Student: A lysine on one strand of this bacterial GIY-YIG domain-containing protein meets an aspartate, an asparagine and two aromatic rings of the starting antibody Fv. How do mutations around this site fare?

The target sequence: MYFTYILYSLINNQYYIGCTNNLNDRIKRHNSGKVRSTKSYKPWKLVYKEAYNTLSEARKRESQIKSWHKRATIEKLINGLIV

The starting Fv: VH: EVQLQQSGAELVRPGASVKLSCTASGFTFTDYSMHWVKQRPEQGLEWIGRIYVKYGYIRYAPKFQDKATITADTSSNTAYLQLSSLTSEDTAVYYCTRLDRGNGWKLDYWGQGTTLTVSS VL: DIQMTQTTSSLSASLGDRVTISCRASQDIYYNLNWYQQKPDGTVKLLIYYTDNLQSGVPSRFSGSGSGTDYSLTISNLEQEDIATYFCQQDLSEPLTFGGGTKLEIK

Co-folded model of the target and the binder:
């Protein structure tokens, strides 16, 4: 099982989009400072996830969400207003 | 100073409807979702639903979809919970609380609660 | 729906004690766990958000911990004002759900 996920920084209100096959371990790595791109703004809260059978599907969705480049669109997805 | 001031206690008959209010001050009302929570001693705390004030988008817990109506009035900074077809199961304390999904994602301030008694 | 269980409904302790209140989720909630205090007069306030973050104005003797499905609230150096009922709550998904509460009494 693979996940596309969105984290929210509790200190600077930014979003991070990623994918993983082990969501618990990945969140732990972000919040222990072991991920260079996110360590400066920990802690990070999981605010959205989607499950996929393959990594390819999860990465395609990750790239799609990243391509929006808009905070408002990400917030609509999180709140169930768009797909 | 953030405040959520709820309307006073209600005593109503079975089959009636009631509309409870929660008036906000000390923050930008439209930046928040307003949530309603029911408390009975034997049932604990139950989330009824919420309204995103800015957009008017409403979500209910499945148990309350045919019981509760949540609205908000931005001109008075007031959220409302209407309960219909009242029965003894609706006797409870009802709380309003706020959440900002763009700032902390927490139910950080609660109203004082409104006691509803449904009695013949 | 995610069910939250607090198996201890009532707990007696002495002033100055360290007490731990447990909470279990029916599925992984990925640290999305909050704690609330309800005083006897009905007043509710947030204590801890996102497992272990202390809300502003809450005394440092309160702390949270946990992961996965298992979470706890710890009160060190128990004071008279800590007489209350404590609720856990998940905010991973709607409907938001609460534990049944743990009533803390001073013996």
């Amino acid at each position: 099982m693979y996940f596309t996920y969105i984290l929210y920084s509790l200190i600077n209100n930014q979003y991070y989009i990623g994918c993983t096959n082990n969501l618990n371990d990945r969140i732990k790595r972000h919040n222990s400072g072991k991920v260079r791109s996110t360590k400066s703004y920990k802690p990070w809260k999981l605010v959205y996830k989607e499950a996929y059978n393959t990594l390819s599907e999860a990465r395609k969705r990750e790239s799609q969400i990243k391509s929006w480049h808009k905070r408002a669109t990400i917030e609509k997805l999180i709140n169930g207003l768009i797909v | 100073e953030v405040q959520l001031q709820q309307s006073g206690a209600e005593l109503v008959r079975p089959g009636a409807s009631v509309k409870l209010s929660c008036t906000a001050s000390g923050f930008t009302f439209t930046d928040y979702s307003m949530h309603w929570v029911k408390q009975r001693p034997e049932q604990g705390l139950e989330w009824i639903g919420r309204i995103y004030v800015k957009y008017g988008y409403i979500r209910y817990a499945p148990k309350f979809q045919d019981k509760a109506t949540i609205t908000a009035d931005t001109s008075s900074n007031t959220a409302y919970l209407q309960l219909s077809s009242l029965t003894s199961e609706d006797t409870a304390v009802y709380y309003c609380t706020r959440l900002d999904r763009g700032n902390g994602w927490k139910l950080d301030y609660w109203g004082q609660g409104t006691t509803l008694t449904v009695s013949s | 729906d995610i069910q939250m269980t607090q198996t201890t409904s009532s707990l007696s302790a002495s002033l100055g004690d360290r007490v731990t209140i447990s909470c279990r989720a029916s599925q992984d909630i990925y640290y999305n766990l909050n704690w609330y205090q309800q005083k006897p007069d009905g007043t509710v306030k947030l204590l801890i958000y996102y497992t272990d973050n202390l809300q502003s104005g809450v005394p440092s003797r309160f702390s949270g911990s946990g992961s996965g499905t298992d979470y706890s609230l710890t009160i060190s150096n128990l004071e008279q004002e800590d007489i209350a009922t404590y609720f856990c709550q998940q905010d991973l998904s709607e409907p938001l759900t609460f534990g049944g509460g743990t009533k803390l009494e001073i013996k």

Tutor: Every structure and outcome here is a computed prediction, with no assay behind it. Numbering is sequential along each chain; H: and L: mark the heavy and light chains, and unprefixed residues, like that lysine, Lys45, are the target's. Each trial is compared with the reference, the best design so far.

Student: L:Tyr30 in CDR-L1 rests against Leu23, Asn24, Ile27, Leu46 and Lys49. What does L:Tyr30 to Phe do?

Tutor: Predicted binding is about the same, so the reference stands. The ring keeps those neighbors except Lys49, suggesting that it does most of the packing here.

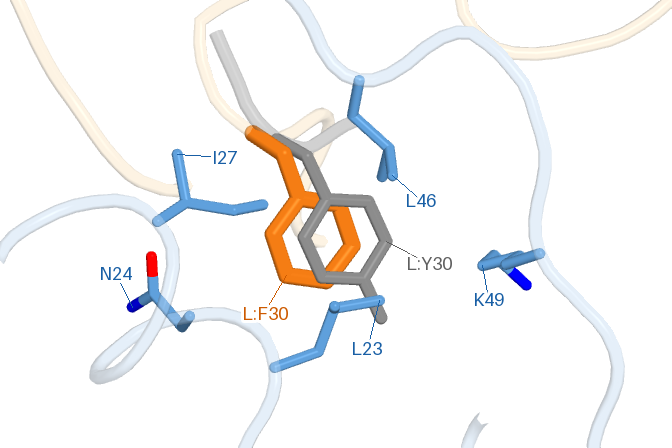
L:Tyr30 to Phe near Leu23, Ile27 and Leu46, with the old side chain gray, the new one orange and target residues blue. Throughout, dashed lines are the polar contacts of just the one model drawn; the discussion ignores those that don't recur across predictions.

Student: What about H:Arg50 to Ser with L:Asn32 to Glu? The arginine grazes Asn79; the asparagine hydrogen-bonds to Lys45 and the Leu46 backbone.

Tutor: The calculation strongly disfavors the pair and finds no reliable pose. Glutamate may be too long for that backbone bond, but either mutation could be responsible.

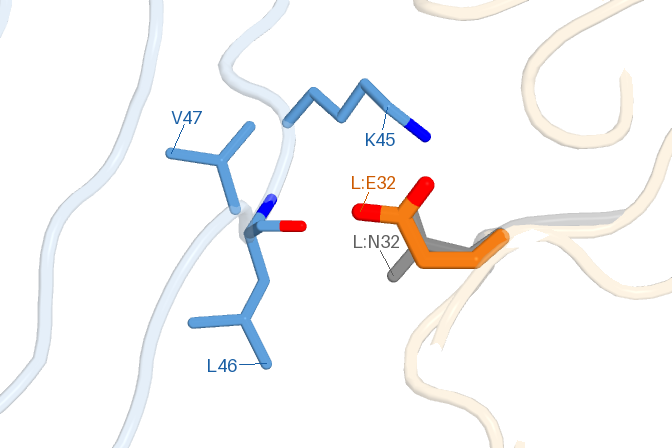
L:Asn32 to Glu, laid onto the reference pose beside Lys45, Leu46 and Val47.

Student: In CDR-H3, the H:Gly102 backbone hydrogen-bonds to Tyr8. And H:Gly102 to Tyr?

Tutor: Expected affinity hardly moves, and it isn't kept. The backbone now bonds to Asn13, H:Arg101 trades its Asn79 hydrogen bond for a Glu75 salt bridge, and H:Asn103 loses its bond to Tyr8. Gains and losses seem to cancel.

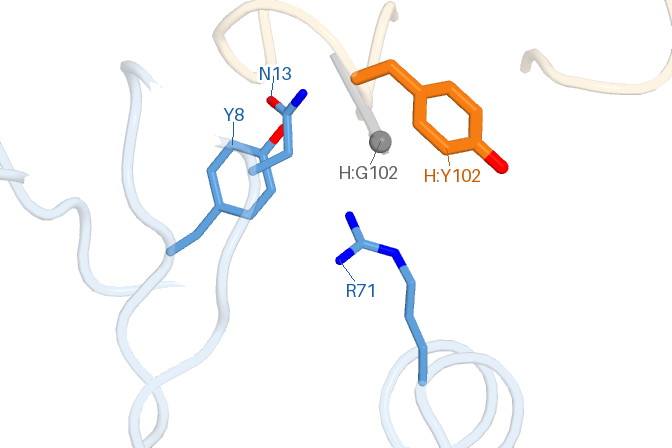
H:Gly102 to Tyr near Tyr8, Asn13 and Arg71.

Student: Suppose H:Gly102 to Tyr and L:Tyr30 to Phe come together, altering both the Tyr8 contact and the ring by Leu23.

Tutor: The calculation has no real preference, leaving the reference unchanged. L:Phe30 keeps the tyrosine's neighbors, H:Tyr102 only brushes Tyr8 and Asn13, and H:Arg101 and H:Asn103 change as before.

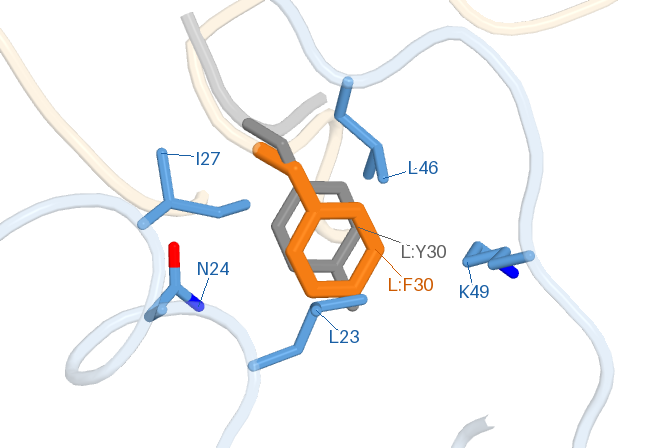
L:Tyr30 to Phe among Leu23, Asn24, Ile27, Leu46 and Lys49.

Student: L:Tyr50 in CDR-L2 lies against Leu10, Trp44 and Lys45 and hydrogen-bonds to the Trp44 backbone. How does L:Tyr50 to Asp fare with H:Arg50 to His, at the edge of Asn79?

Tutor: That is a much poorer predicted binder, with no dependable pose. Aspartate may be costly to bury beside Leu10 and Trp44, though the histidine's share is unknown.

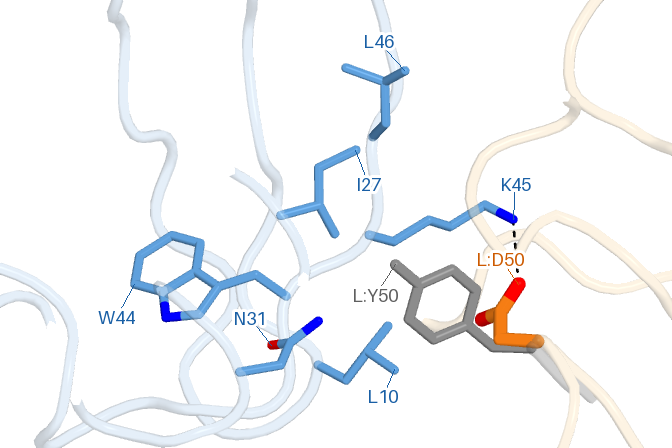
L:Tyr50 to Asp near Leu10, Trp44 and Lys45.

Student: And L:Tyr50 to Asn with L:Asn32 to Thr, changing the residues that bond to the Trp44 and Leu46 backbones?

Tutor: They are expected to reduce affinity. The pose is again uncertain, so I can only suggest that the polar replacements fit poorly around Lys45.

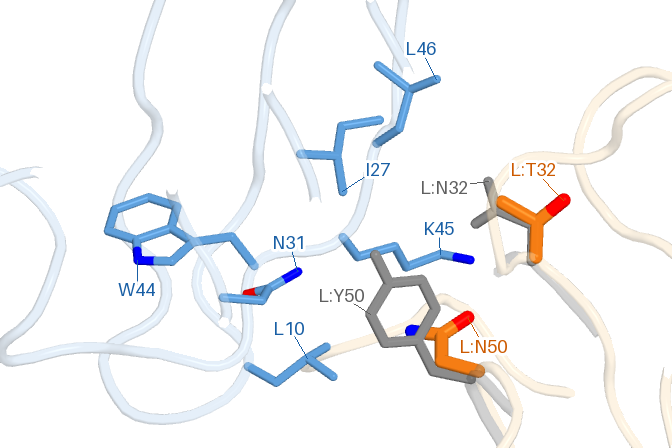
L:Tyr50 to Asn and L:Asn32 to Thr, laid onto the reference pose near Trp44, Lys45 and Leu46.

Student: H:Trp105 in CDR-H3 contacts Tyr8, Lys45, Val47 and Ile78. What about H:Trp105 to Tyr with L:Tyr50 to Val, replacing the ring by Trp44?

Tutor: This is a better predicted binder and becomes the reference. H:Tyr105 keeps all but Ile78, and L:Val50 packs only against Lys45. L:Tyr31 gains contact with Asn24, and L:Tyr49 with Leu10, while H:Tyr52 leaves Asn79. Smaller side chains may let the Fv settle differently around the lysine, but neither mutation earns the credit alone.

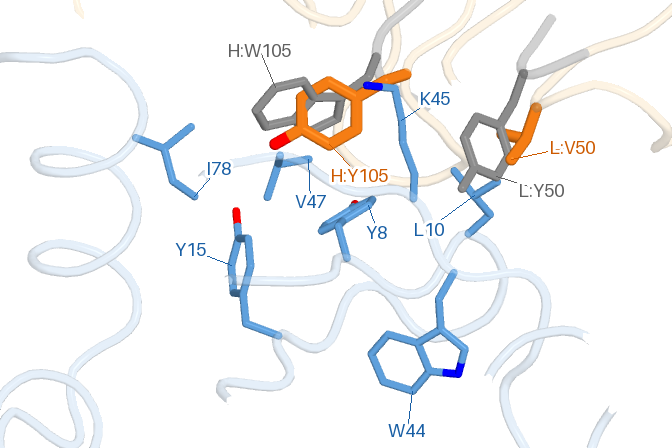
H:Trp105 to Tyr and L:Tyr50 to Val around Tyr8, Trp44, Lys45 and Val47.

Student: The H:Gly102 backbone now bonds to Tyr8 and Asn13. What does H:Gly102 to Tyr do here?

Tutor: The calculation favors it, and it joins the reference. The tyrosine only skims Leu10 and Asn13, but H:Arg101 gains hydrogen bonds to Asn13 and Tyr15, and H:Tyr52 returns to Asn79. Since this mutation was neutral earlier, its benefit probably depends on how the loop sits.

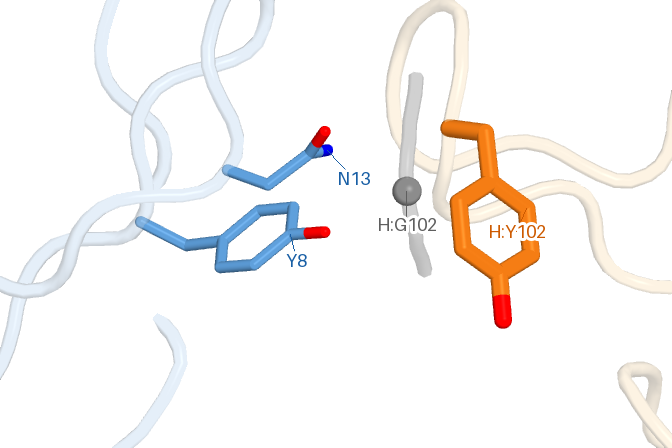
H:Gly102 to Tyr beside Tyr8 and Asn13.

Student: How about H:Tyr102 to Glu, giving up that light contact, with H:Tyr55 to Phe, where the tyrosine grazes Glu75?

Tutor: Affinity is expected to fall. H:Glu102 lands near Glu75, H:Phe55 has no steady contact, and H:Arg101 and H:Gly104 lose backbone bonds to Asn13 and Leu10. Repulsion between the glutamates is plausible, though not isolated.

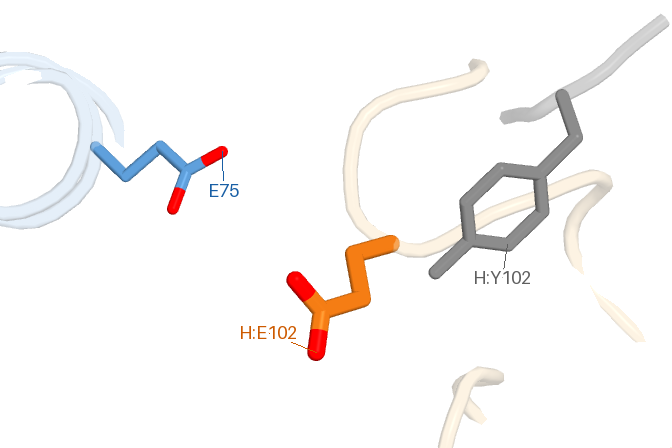
H:Tyr102 to Glu near Glu75, with the old binder laid onto the new pose.

Student: L:Tyr30 still covers Leu23, Asn24, Ile27, Leu46 and Lys49. What does L:Tyr30 to Phe do in this reference?

Tutor: It gives a far poorer predicted binder. The pose shifts, the ring loses Ile27, and the heavy chain's recent gains at Asn13, Tyr15 and Asn79 disappear. The contacts don't explain why the hydroxyl matters now, but a mutation tolerated in one background can evidently be costly in another.

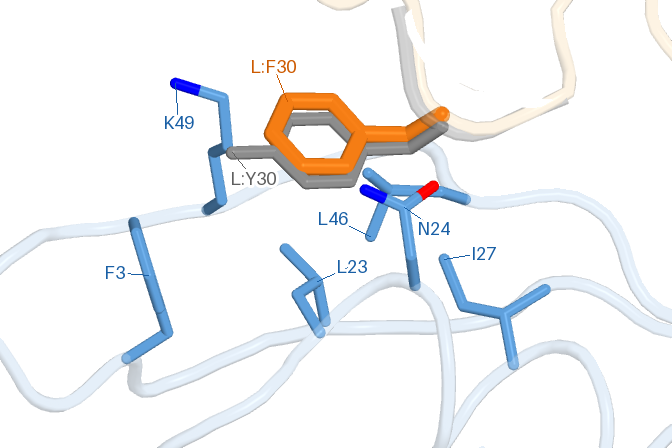
L:Tyr30 to Phe near Phe3, Leu23, Ile27 and Leu46.

Student: L:Asp28 now just brushes Asn24, and L:Leu92 in CDR-L3 leans on Lys49. What of L:Asp28 to Asn with L:Leu92 to Gln?

Tutor: A large drop in affinity is expected, and no trustworthy pose emerges. Leucine may suit the lysine's hydrocarbon stem better than glutamine does, but the two effects can't be separated.

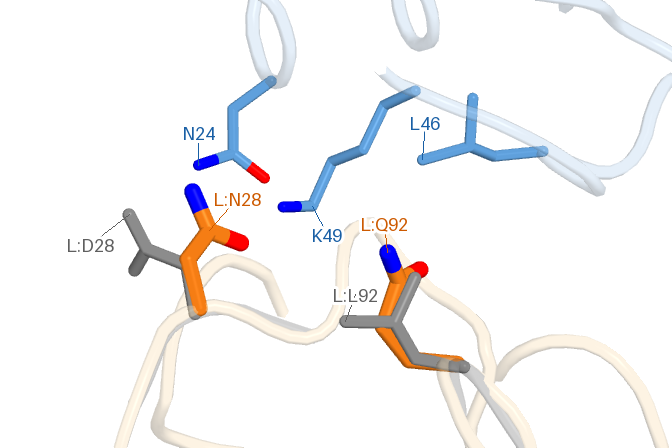
L:Leu92 to Gln and L:Asp28 to Asn, laid onto the reference pose near Asn24, Leu46 and Lys49.

Student: And L:Asp28 to Phe, by Asn24, with L:Tyr49 to Val, a framework position resting on Leu10?

Tutor: The pair is expected to enhance affinity, and both are carried forward. L:Phe28 packs against Asn24, while L:Val49 has little contact with Leu10. H:Tyr102 reaches Glu75, and its backbone and that of H:Asn103 bond to Tyr8, as H:Arg101 gives up its bonds to Tyr8, Asn13 and Tyr15. The added ring, the rearranged loop or both may be helping.

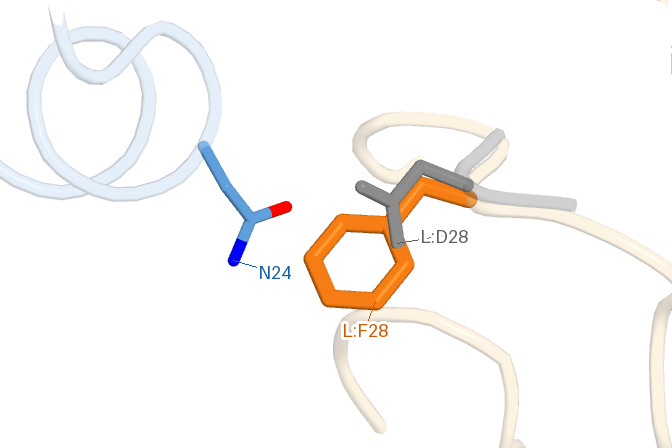
L:Asp28 to Phe beside Asn24.

Student: L:Asn53 in CDR-L2 sits against Pro43. What about L:Asn53 to Leu with L:Val49 to Tyr, at the fringe of Leu10?

Tutor: The calculation disfavors them. Both positions keep similar contacts, but H:Asn103 and H:Gly104 lose backbone bonds to Tyr8, and L:Tyr31 leaves Lys28, so the cost may be indirect.

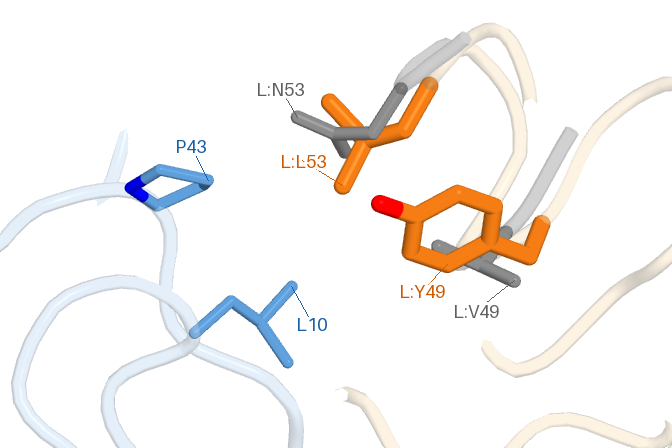
L:Asn53 to Leu and L:Val49 to Tyr near Leu10 and Pro43.

Student: What about L:Asn53 to Leu alone, against that same proline?

Tutor: It is a much poorer predicted binder than the reference. Leucine still touches Pro43, and H:Gly104 again loses Tyr8, which hardly explains so large a drop. The leucine probably caused the previous trial's loss, with L:Tyr49 softening it.

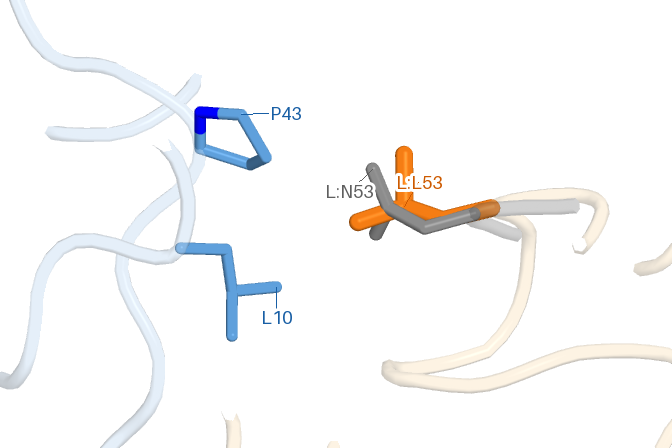
L:Asn53 to Leu near Leu10 and Pro43.

Student: L:Tyr31 hydrogen-bonds to Asn24 and lies along it, Ile27 and Lys28; L:Asn32 bonds to the Leu46 backbone. What of L:Tyr31 to Met with L:Asn32 to Asp?

Tutor: They are strongly disfavored by the calculation. L:Asp32 keeps the backbone bond and adds a salt bridge to Lys45, but L:Met31 retains only Lys28. L:Phe28 loses Asn24, L:Tyr30 loses Ile27, and H:Gly104 loses Tyr8. Weaker packing on the helix may outweigh the new charge pair.

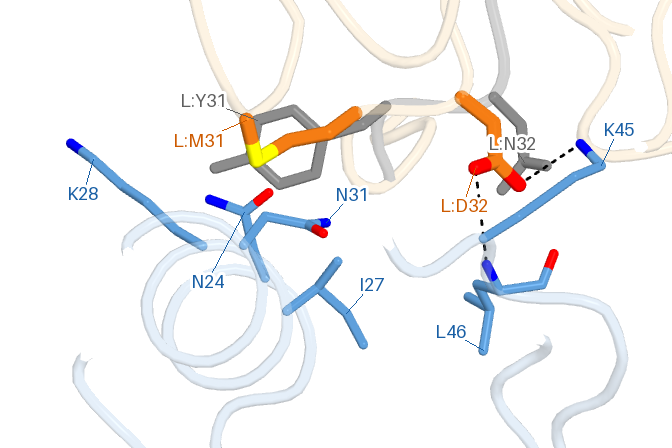
L:Tyr31 to Met and L:Asn32 to Asp near Asn24, Ile27, Lys28, Lys45 and Leu46.

Student: Which design comes out best overall?

Tutor: The one combining H:Gly102 to Tyr, H:Trp105 to Tyr, L:Asp28 to Phe, L:Tyr49 to Val and L:Tyr50 to Val. It is a far better predicted binder than the start, with a confidently modelled interface.

Its sequence: VH: EVQLQQSGAELVRPGASVKLSCTASGFTFTDYSMHWVKQRPEQGLEWIGRIYVKYGYIRYAPKFQDKATITADTSSNTAYLQLSSLTSEDTAVYYCTRLDRYNGYKLDYWGQGTTLTVSS VL: DIQMTQTTSSLSASLGDRVTISCRASQFIYYNLNWYQQKPDGTVKLLIVVTDNLQSGVPSRFSGSGSGTDYSLTISNLEQEDIATYFCQQDLSEPLTFGGGTKLEIK

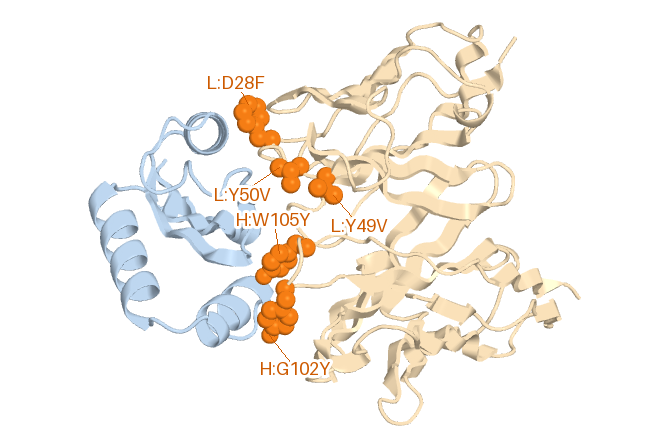
The final complex, with the target pale blue, the binder pale orange and side chains that differ from the start as orange spheres.

Student: So what does this target want from a binder?

Tutor: The predictions favor aromatic cover on the helix from Leu23 to Lys28, supplied by L:Phe28, L:Tyr30 and L:Tyr31. Around Lys45 they favor modest packing groups, H:Tyr105 and L:Val50, with the L:Asp91 salt bridge and L:Asn32 bonding to the Leu46 backbone. The CDR-H3 backbone holds Tyr8, while H:Arg101 and H:Tyr102 meet Glu75. At the edges, the best design has H:Tyr52 on Asn79, H:Tyr57 on Leu81 and L:Leu92 on Lys49.

In this background, the predictions argue against leucine at L:53 and phenylalanine at L:30. More tentatively, because these came in pairs, they disfavor an acid near Glu75, small polar residues at L:50, and replacing L:Tyr31, L:Asn32, L:Leu92 or H:Arg50.